# A nanobody against a Bradyrhizobium zinc-finger domain

A glutamate on a short helix marks this site, offering a binder both a charged tip and an aliphatic stem. The target is a transcription factor zinc-finger domain-containing protein from an unclassified Bradyrhizobium, possibly just one domain of it. All structures and outcomes here are model predictions, plausible but unconfirmed by experiment.

Target sequence: MFAEMRGRRNMANLKPISCPLCGAEAQDITVATFDGRTICCGFCGDYDVSGTVFEAGLLDRLDRRRRLDALERAKGSAPSGKRPMITSHDL

Starting nanobody, numbered sequentially along the chain: QVQLVESGGGLVQAGGSLRLSCTASGYIFGLLARAWYRQAPGKERELVAAIISKGSTLYADSVKGRFTISRDNTKNTVSLQMDSLKPEDTAVYYCNARLLRPGELLTENFWGQGTQVTVSS

Predicted complex (target, then binder):
């Protein structure tokens, strides 16, 4: 888990964003090679969103409860030591 | 600003075909997806088909196998080929462009004015 090391990389240039799930303050920590988004949220924790789910706006039409339910489903399928990833199967 | 112009709607008999086209103009930065939505009277607007930045496509279950979304990046045009049309496909069809604002993870949606598709039985 590289959360602390990633949090030190060029942090002076990062602006906070709104978490796409809950709206709390978060950061987009996506590495250039990842097809999707990696979000670090103080409330939700660290999670990934697949490129398809993010780019097509599939979370936008869900209310907050359904977005958080999707994260919980993704957590249930995440490999040990890996961030959960929300895909279309979790919606 | 991005402006989207649809064309190709009209009246068609059930079982027929139509091809919708949507041309984007203006500055397109941060493009995530191009899509078609539709709205029938008294119903909410629904996603019909989308094509994301890497070219992958999505379809509503009700149109799978009958509709095909495609794009031409040189003309900034996205098209929806609609085959085997049914009266249930009658709606106003809207094209959509979904963009990411730099540095904010805040998306913007741009919409065309809509084109009517009417499928008679």
């Amino acid at each position: 888990m590289f959360a602390e090391m990633r949090g030190r990389r060029n942090m002076a240039n990062l602006k906070p964003i709104s978490c796409p799930l809950c709206g709390a303050e978060a950061q987009d920590i996506t590495v250039a090679t990842f097809d999707g988004r990696t979000i670090c949220c103080g409330f939700c924790g660290d999670y990934d969103v697949s490129g398809t789910v993010f780019e097509a706006g599939l979370l936008d039409r869900l209310d907050r409860r359904r977005r958080l339910d999707a994260l919980e489903r993704a957590k249930g399928s995440a490999p040990s030591g890996k961030r959960p990833m929300i895909t279309s199967h979790d919606l | 600003q991005v402006q989207l112009v649809e064309s190709g709607g009209g009246l068609v008999q059930a079982g027929g075909s139509l091809r919708l086209s949507c041309t984007a103009s203006g500055y397109i930065f941060g493009l995530l997806a191009r899509a078609w939505y539709r709205q029938a009277p008294g119903k909410e607007r629904e996603l019909v088909a989308a094509i994301i930045s890497k070219g992958s496509t999505l379809y509503a279950d009700s149109v799978k196998g009958r509709f095909t979304i495609s794009r031409d990046n040189t003309k900034n045009t996205v098209s929806l080929q609609m085959d085997s049309l049914k009266p249930e496909d009658t709606a106003v069809y809207y094209c959509n462009a979904r963009l990411l604002r730099p540095g904010e993870l805040l998306t913007e949606n741009f919409w065309g004015q809509g084109t009517q598709v009417t499928v008679s039985s």

The glutamate is the target's Glu55, approached by all three CDRs. Beside it lie the target's Asp35 loop and a strand running from Pro16 to Ser18. Each candidate is built from the current lead, initially the starting nanobody, and compared with it.

## The helix around Glu55

The first candidate carries Arg98→Glu in CDR3. The arginine forms a salt bridge with the target's Asp60, hydrogen-bonds to the backbone of Phe54 and Glu55, and rests against Gly57. The mutation is predicted to impair binding severely. No reliable pose emerges, probably because a carboxylate repels Asp60 and cannot donate hydrogen bonds to backbone carbonyls.

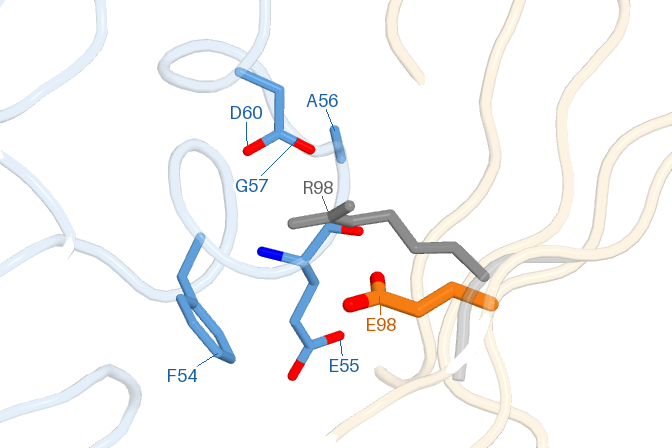
Arg98→Glu laid onto the earlier pose near the target's Phe54, Glu55 and Asp60, with the old side chain gray, the new one orange and target residues blue. Each close-up shows one of several predicted models, with close polar atoms joined by dashes; the text goes by what most predictions agree on, which may be fewer bonds.

Next come Ile52→Gln, Ser53→Gly, Arg98→Gln and Gly103→Gln together. Ile52 lies against the target's Thr52, Glu55 and Ala56, Ser53 hydrogen-bonds to Glu55, Arg98 pairs with Asp60, and Gly103 grazes Lys15. This candidate underperforms badly in silico. The model cannot place it, plausibly because several helix contacts go at once.

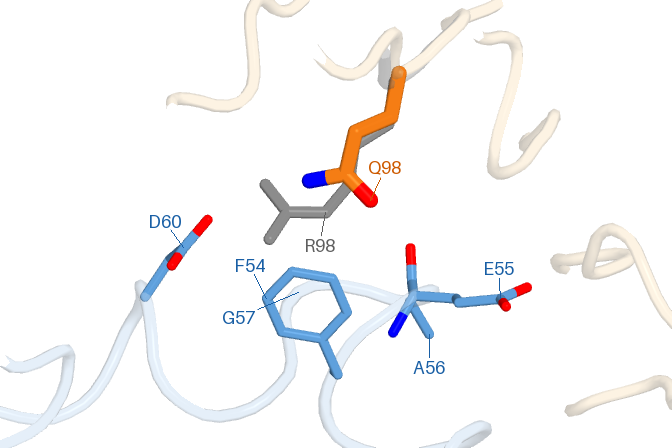
Arg98→Gln laid onto the earlier pose, beside target residues Phe54 to Gly57 and Asp60.

Another candidate combines Leu32→Lys, Ile52→Ser, Ser53→Tyr and Arg98→Lys. Leu32, in CDR1, touches the target's Phe54 and Glu55, which the other three also contact. Binding is predicted to suffer greatly, and the pose is uncertain. Keeping a positive charge at 98 evidently cannot carry this combination, though lysine is not tested alone.

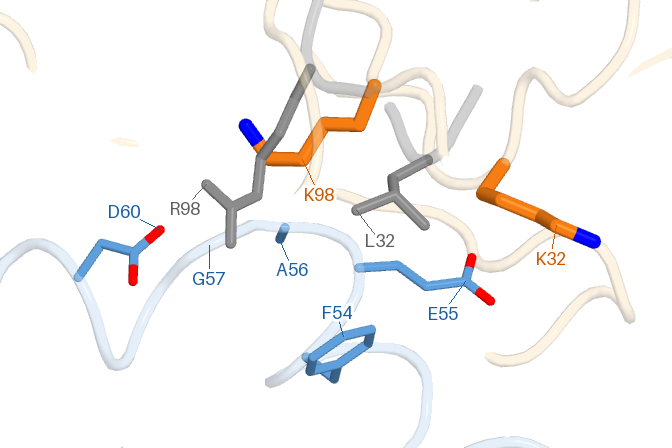
Arg98→Lys and Leu32→Lys near the target's Phe54, Glu55 and Asp60.

## CDR2 and its neighbors

Leu58→Trp changes a CDR2 residue that sits against the target's Thr52 and Leu58. It outperforms the starting design in silico and becomes the current lead. The indole keeps the contact with the target's Leu58 and reaches Arg61 in place of Thr52, so a broader ring probably covers this patch more fully.

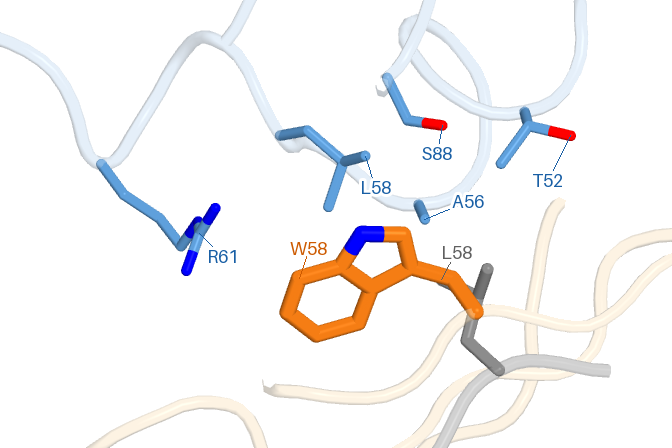
Leu58→Trp with the target's Thr52, Ala56, Leu58, Arg61 and Ser88.

Ile52→Thr shortens the side chain lying across the target's Thr52, Glu55 and Ala56. The mutation is predicted to impair binding and is dropped. Threonine loses Ala56, and the binder's Ala33 gains a backbone hydrogen bond to Glu55. The binder's Lys54 trades its Asp35 salt bridge for a hydrogen bond to the Phe34 backbone, while Leu32 leaves the target's Phe54 and Trp58 leaves Arg61. The losses apparently outweigh the gains.

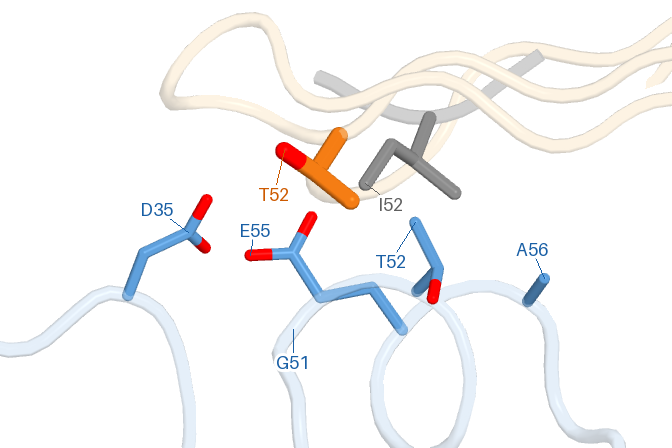
Ile52→Thr among the target's Asp35, Gly51, Thr52, Glu55 and Ala56.

Phe29→Ser, Ile52→Asn, Trp58→Leu and Leu100→Phe follow as a set. Phe29 has no persistent target contact, Ile52 lies on the helix, Trp58 meets the target's Leu58 and Arg61, and Leu100 brushes Arg37 and Phe54. The set falls far below the current lead in silico. With no dependable pose, the cause is hard to locate.

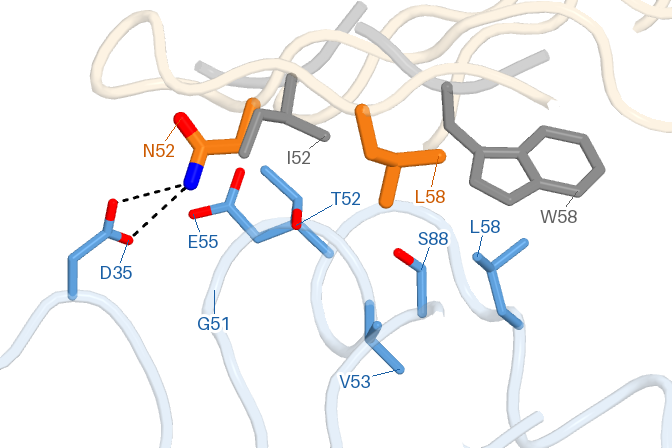
Ile52→Asn and Trp58→Leu near the target's Asp35, Thr52, Glu55 and Leu58.

Ile52→Asn and Trp58→Leu then appear with Glu104→Gly and Leu105→Gly. Glu104 makes no regular contact, whereas Leu105 nestles against the target's Ile17, Arg37 and Phe54. This candidate underperforms in silico. In a shifted pose, Asn52 hydrogen-bonds to the target's Asp35 and Thr52, but Gly105 holds nothing and the binder's Lys54 loses its salt bridge. Reduced hydrophobic contact may explain the decline. That a pose survives suggests the mutations at 29 or 100 contributed to the previous result.

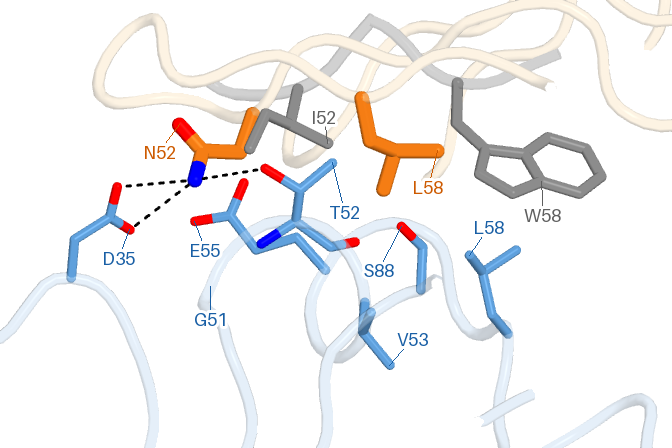
Ile52→Asn and Trp58→Leu with the target's Asp35, Gly51, Thr52, Glu55, Leu58 and Ser88.

## The residues flanking Glu55

Leu32→Tyr puts a ring where leucine touches the target's Phe54 and Glu55. It is predicted to impair binding. Tyrosine finds no stable contact, perhaps being too large for the space, and new contacts from the binder's Ala33 to Glu55 and Leu105 to Asp28 do not compensate.

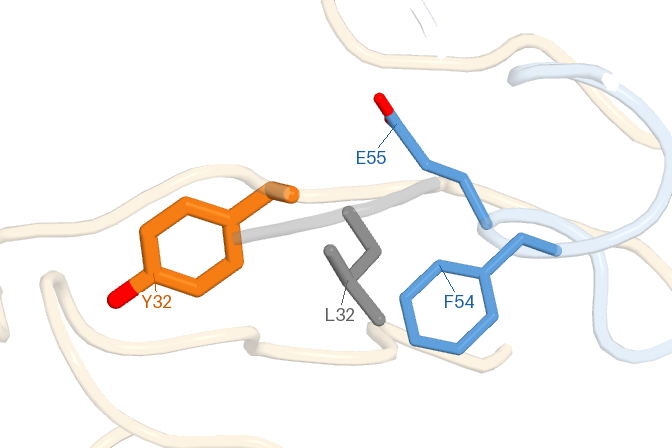
Leu32→Tyr beside the target's Phe54 and Glu55.

Ser53→Asn alters a residue that hydrogen-bonds to the target's Glu55 through both backbone and side chain. The current lead outperforms this candidate in silico. Asparagine only skims Glu55, suggesting that the bonds depend on serine's short reach as well as its polarity.

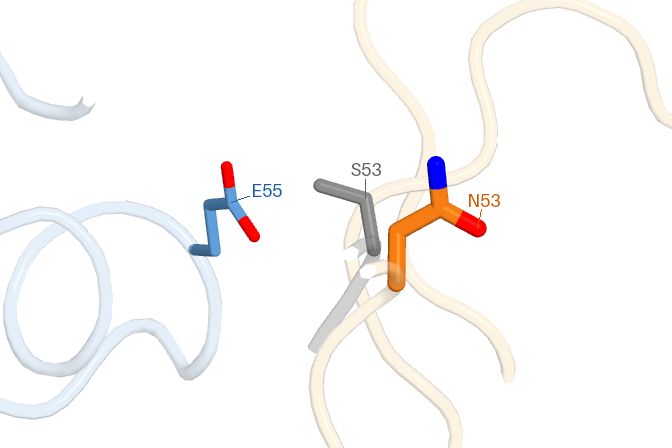
Ser53→Asn beside the target's Glu55.

The next candidate has Ile52→Leu, Ser53→Asp, Ser56→Trp and Arg98→Asn. Ile52 and Ser53 contact the target's Glu55, Ser56 lightly touches its Thr52, and Arg98 bridges to Asp60. A large loss of binding is predicted, with no settled pose. An acid beside Glu55 and the missing salt bridge are both plausible causes.

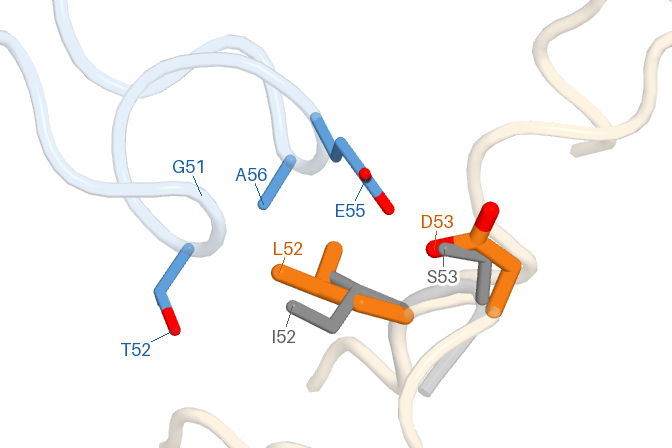
Ile52→Leu and Ser53→Asp laid onto the earlier pose, by the target's Gly51, Thr52, Glu55 and Ala56.

Leu32→Asn, Ala50→Met, Ser53→Tyr and Leu105→Trp are tried together. Leu32 and Ser53 flank the target's Glu55, Ala50 just reaches Ala56, and Leu105 meets Ile17, Arg37 and Phe54. In silico, the combination underperforms by a wide margin. It does not dock convincingly, perhaps because three enlarged side chains crowd the interface.

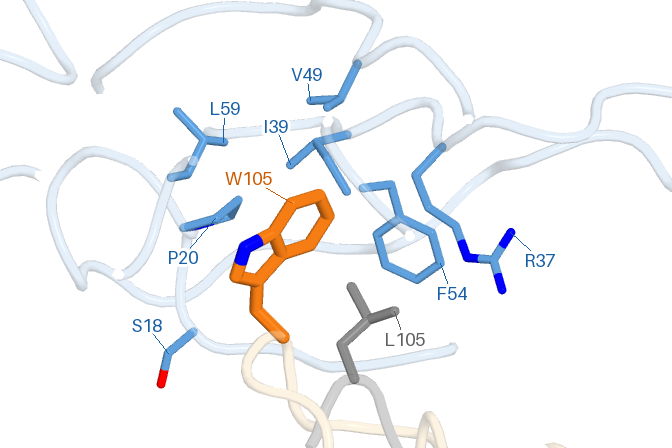
Leu105→Trp near the target's Ser18, Pro20, Arg37 and Phe54.

Ile52→Trp, alone, changes the residue facing the target's Thr52, Glu55 and Ala56. It is predicted to impair binding sharply. The model finds no trustworthy arrangement, and an indole is probably too bulky so close to the helix.

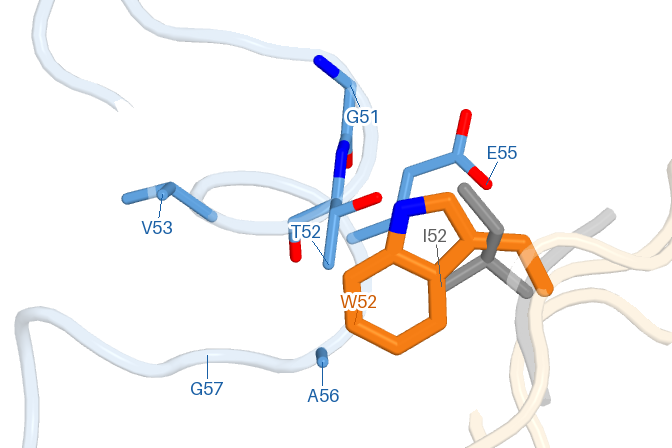
Ile52→Trp laid onto the earlier pose, against target residues Gly51 to Val53 and Glu55 to Gly57.

Arg98→Gly removes the side chain linking the target's Asp60 and Glu55 backbone. This candidate underperforms heavily in silico and has no credible pose. Since glycine introduces no repulsion, the arginine's own interactions appear to matter, although added loop flexibility could contribute.

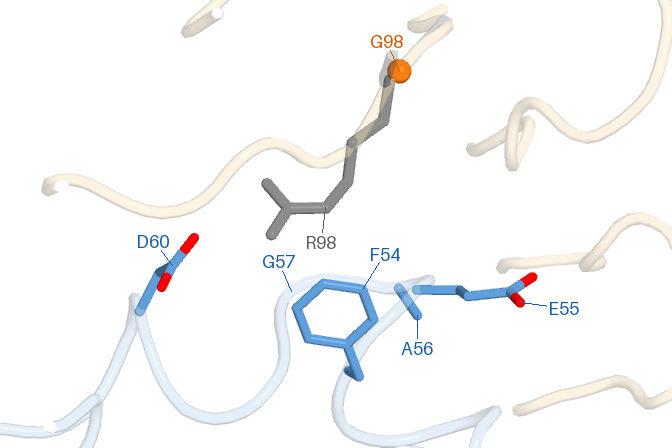
Arg98→Gly laid onto the earlier pose, by target residues Phe54 to Gly57 and Asp60.

Ala50→Asn and Ser53→Gly change a marginal contact with the target's Ala56 and a hydrogen-bond partner of Glu55. Predicted binding drops steeply, and the placement becomes unreliable. The missing hydroxyl, crowding at 50, or both could be responsible.

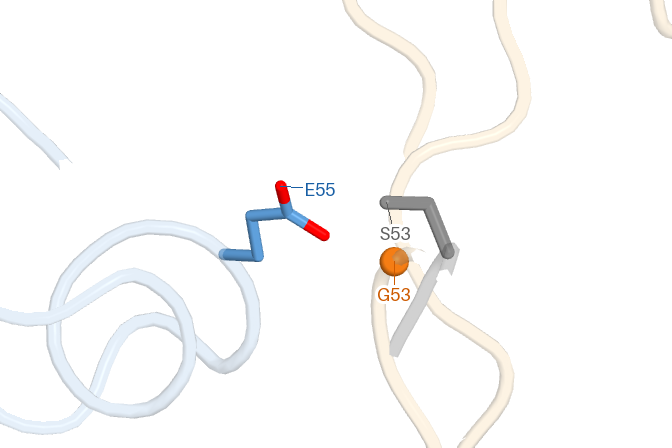
Ser53→Gly laid onto the earlier pose, next to the target's Glu55.

Leu32→Lys and Ile52→Lys replace hydrophobic residues that both touch the target's Glu55. The pair is predicted to impair binding greatly. No clear pose forms despite the complementary charge, perhaps because the lysines would be partly buried where nonpolar side chains fit.

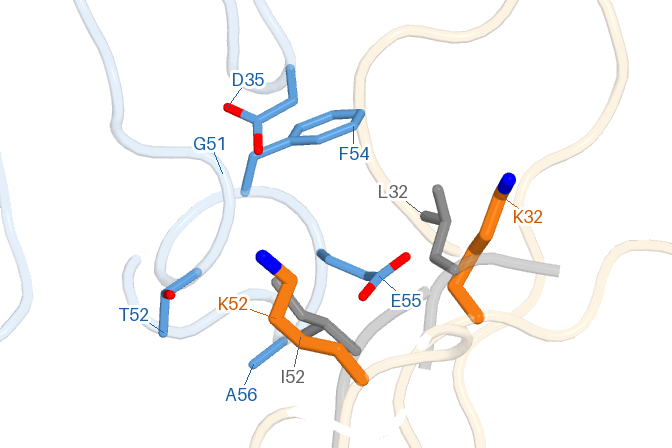
Ile52→Lys and Leu32→Lys around the target's Asp35, Thr52, Phe54 and Glu55.

## The strand at Ser18 and the wider interface

Gly103→Glu and Leu105→Ile both fall in CDR3. Gly103 has no lasting target contact in the current lead, while Leu105 touches Ile17, Arg37 and Phe54. This candidate strongly outperforms in silico and becomes the current lead. Ile105 now lies against the target's Pro16 and Ile17 and forms a backbone-to-backbone hydrogen bond with Ser18. The binder's Leu100 also reaches Ile17, while Trp58 releases Arg61. A β-branched residue may favor this strand-like pairing, but Glu103, though it makes no steady contact, could also shape the loop.

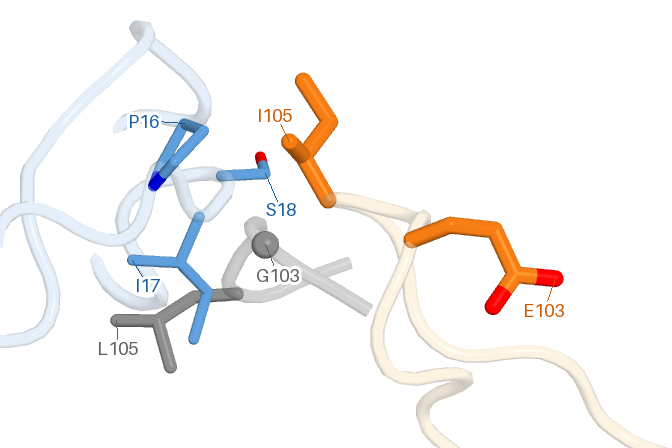
Leu105→Ile and Gly103→Glu, with the old binder laid onto the new pose beside the target's Pro16, Ile17 and Ser18.

Arg34→Met, Ile52→Thr, Thr57→Val and Leu106→Arg are added to that design. Arg34 and Thr57 make no consistent target contact, Ile52 covers the target's Gly51, Thr52, Glu55 and Ala56, and Leu106 rests on Ser18. The set is predicted to improve binding and is kept. The binder's Thr52 gives up Ala56, while its Ala33 contacts that residue and again hydrogen-bonds to Glu55. Leu32 and Arg98 lose their contacts with the target's Phe54, and the other mutated residues touch little or nothing. Threonine underperformed alone earlier, so its value may depend on context, and the contacts do not single out a cause.

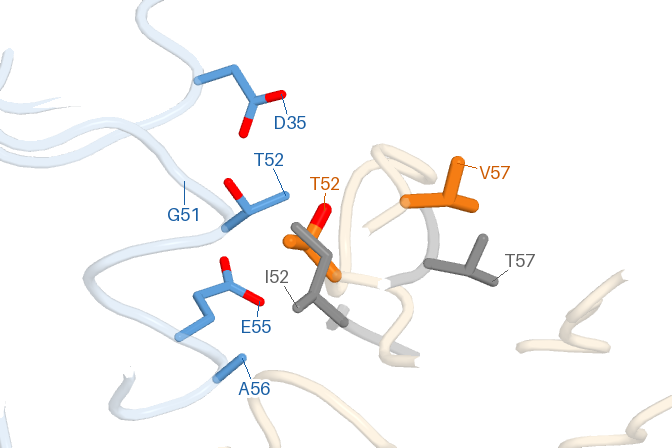
Ile52→Thr and Thr57→Val near the target's Asp35, Gly51, Thr52, Glu55 and Ala56.

## What the target wants

This last candidate is the best overall, with a confidently modelled interface, and it far outperforms the start in silico. It carries Arg34→Met, Ile52→Thr, Thr57→Val, Leu58→Trp, Gly103→Glu, Leu105→Ile and Leu106→Arg.

Final nanobody: QVQLVESGGGLVQAGGSLRLSCTASGYIFGLLAMAWYRQAPGKERELVAAITSKGSVWYADSVKGRFTISRDNTKNTVSLQMDSLKPEDTAVYYCNARLLRPEEIRTENFWGQGTQVTVSS

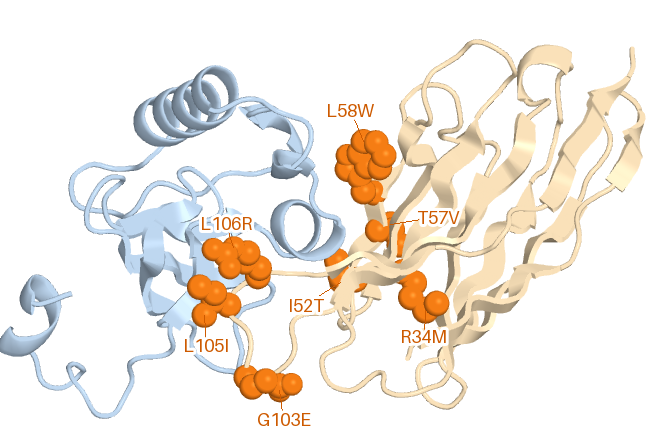
The final complex, with the target pale blue, the binder pale orange and side chains that differ from the start as orange spheres.

The predictions favor a close fit around the target's Glu55, with Ser53 and the backbone of Ala33 supplying hydrogen bonds and Leu32 alongside. Arginine at binder position 98 suits the Glu55 backbone and Asp60, and every candidate replacing it fares far worse in the model. Position 52 favors a compact β-branched side chain, isoleucine or, in the final context, threonine.

Farther out, the model prefers tryptophan at 58 against the target's Leu58. It also favors Ile105, tested only together with Glu103, along the Pro16 to Ser18 strand, with Leu100 against Ile17. The binder's Lys54 and Ser56 provide polar partners for the Asp35 loop.

The predictions argue against bulky rings at 32 or 52, lysines at both, a longer side chain at 53, and an acid or glycine at 98.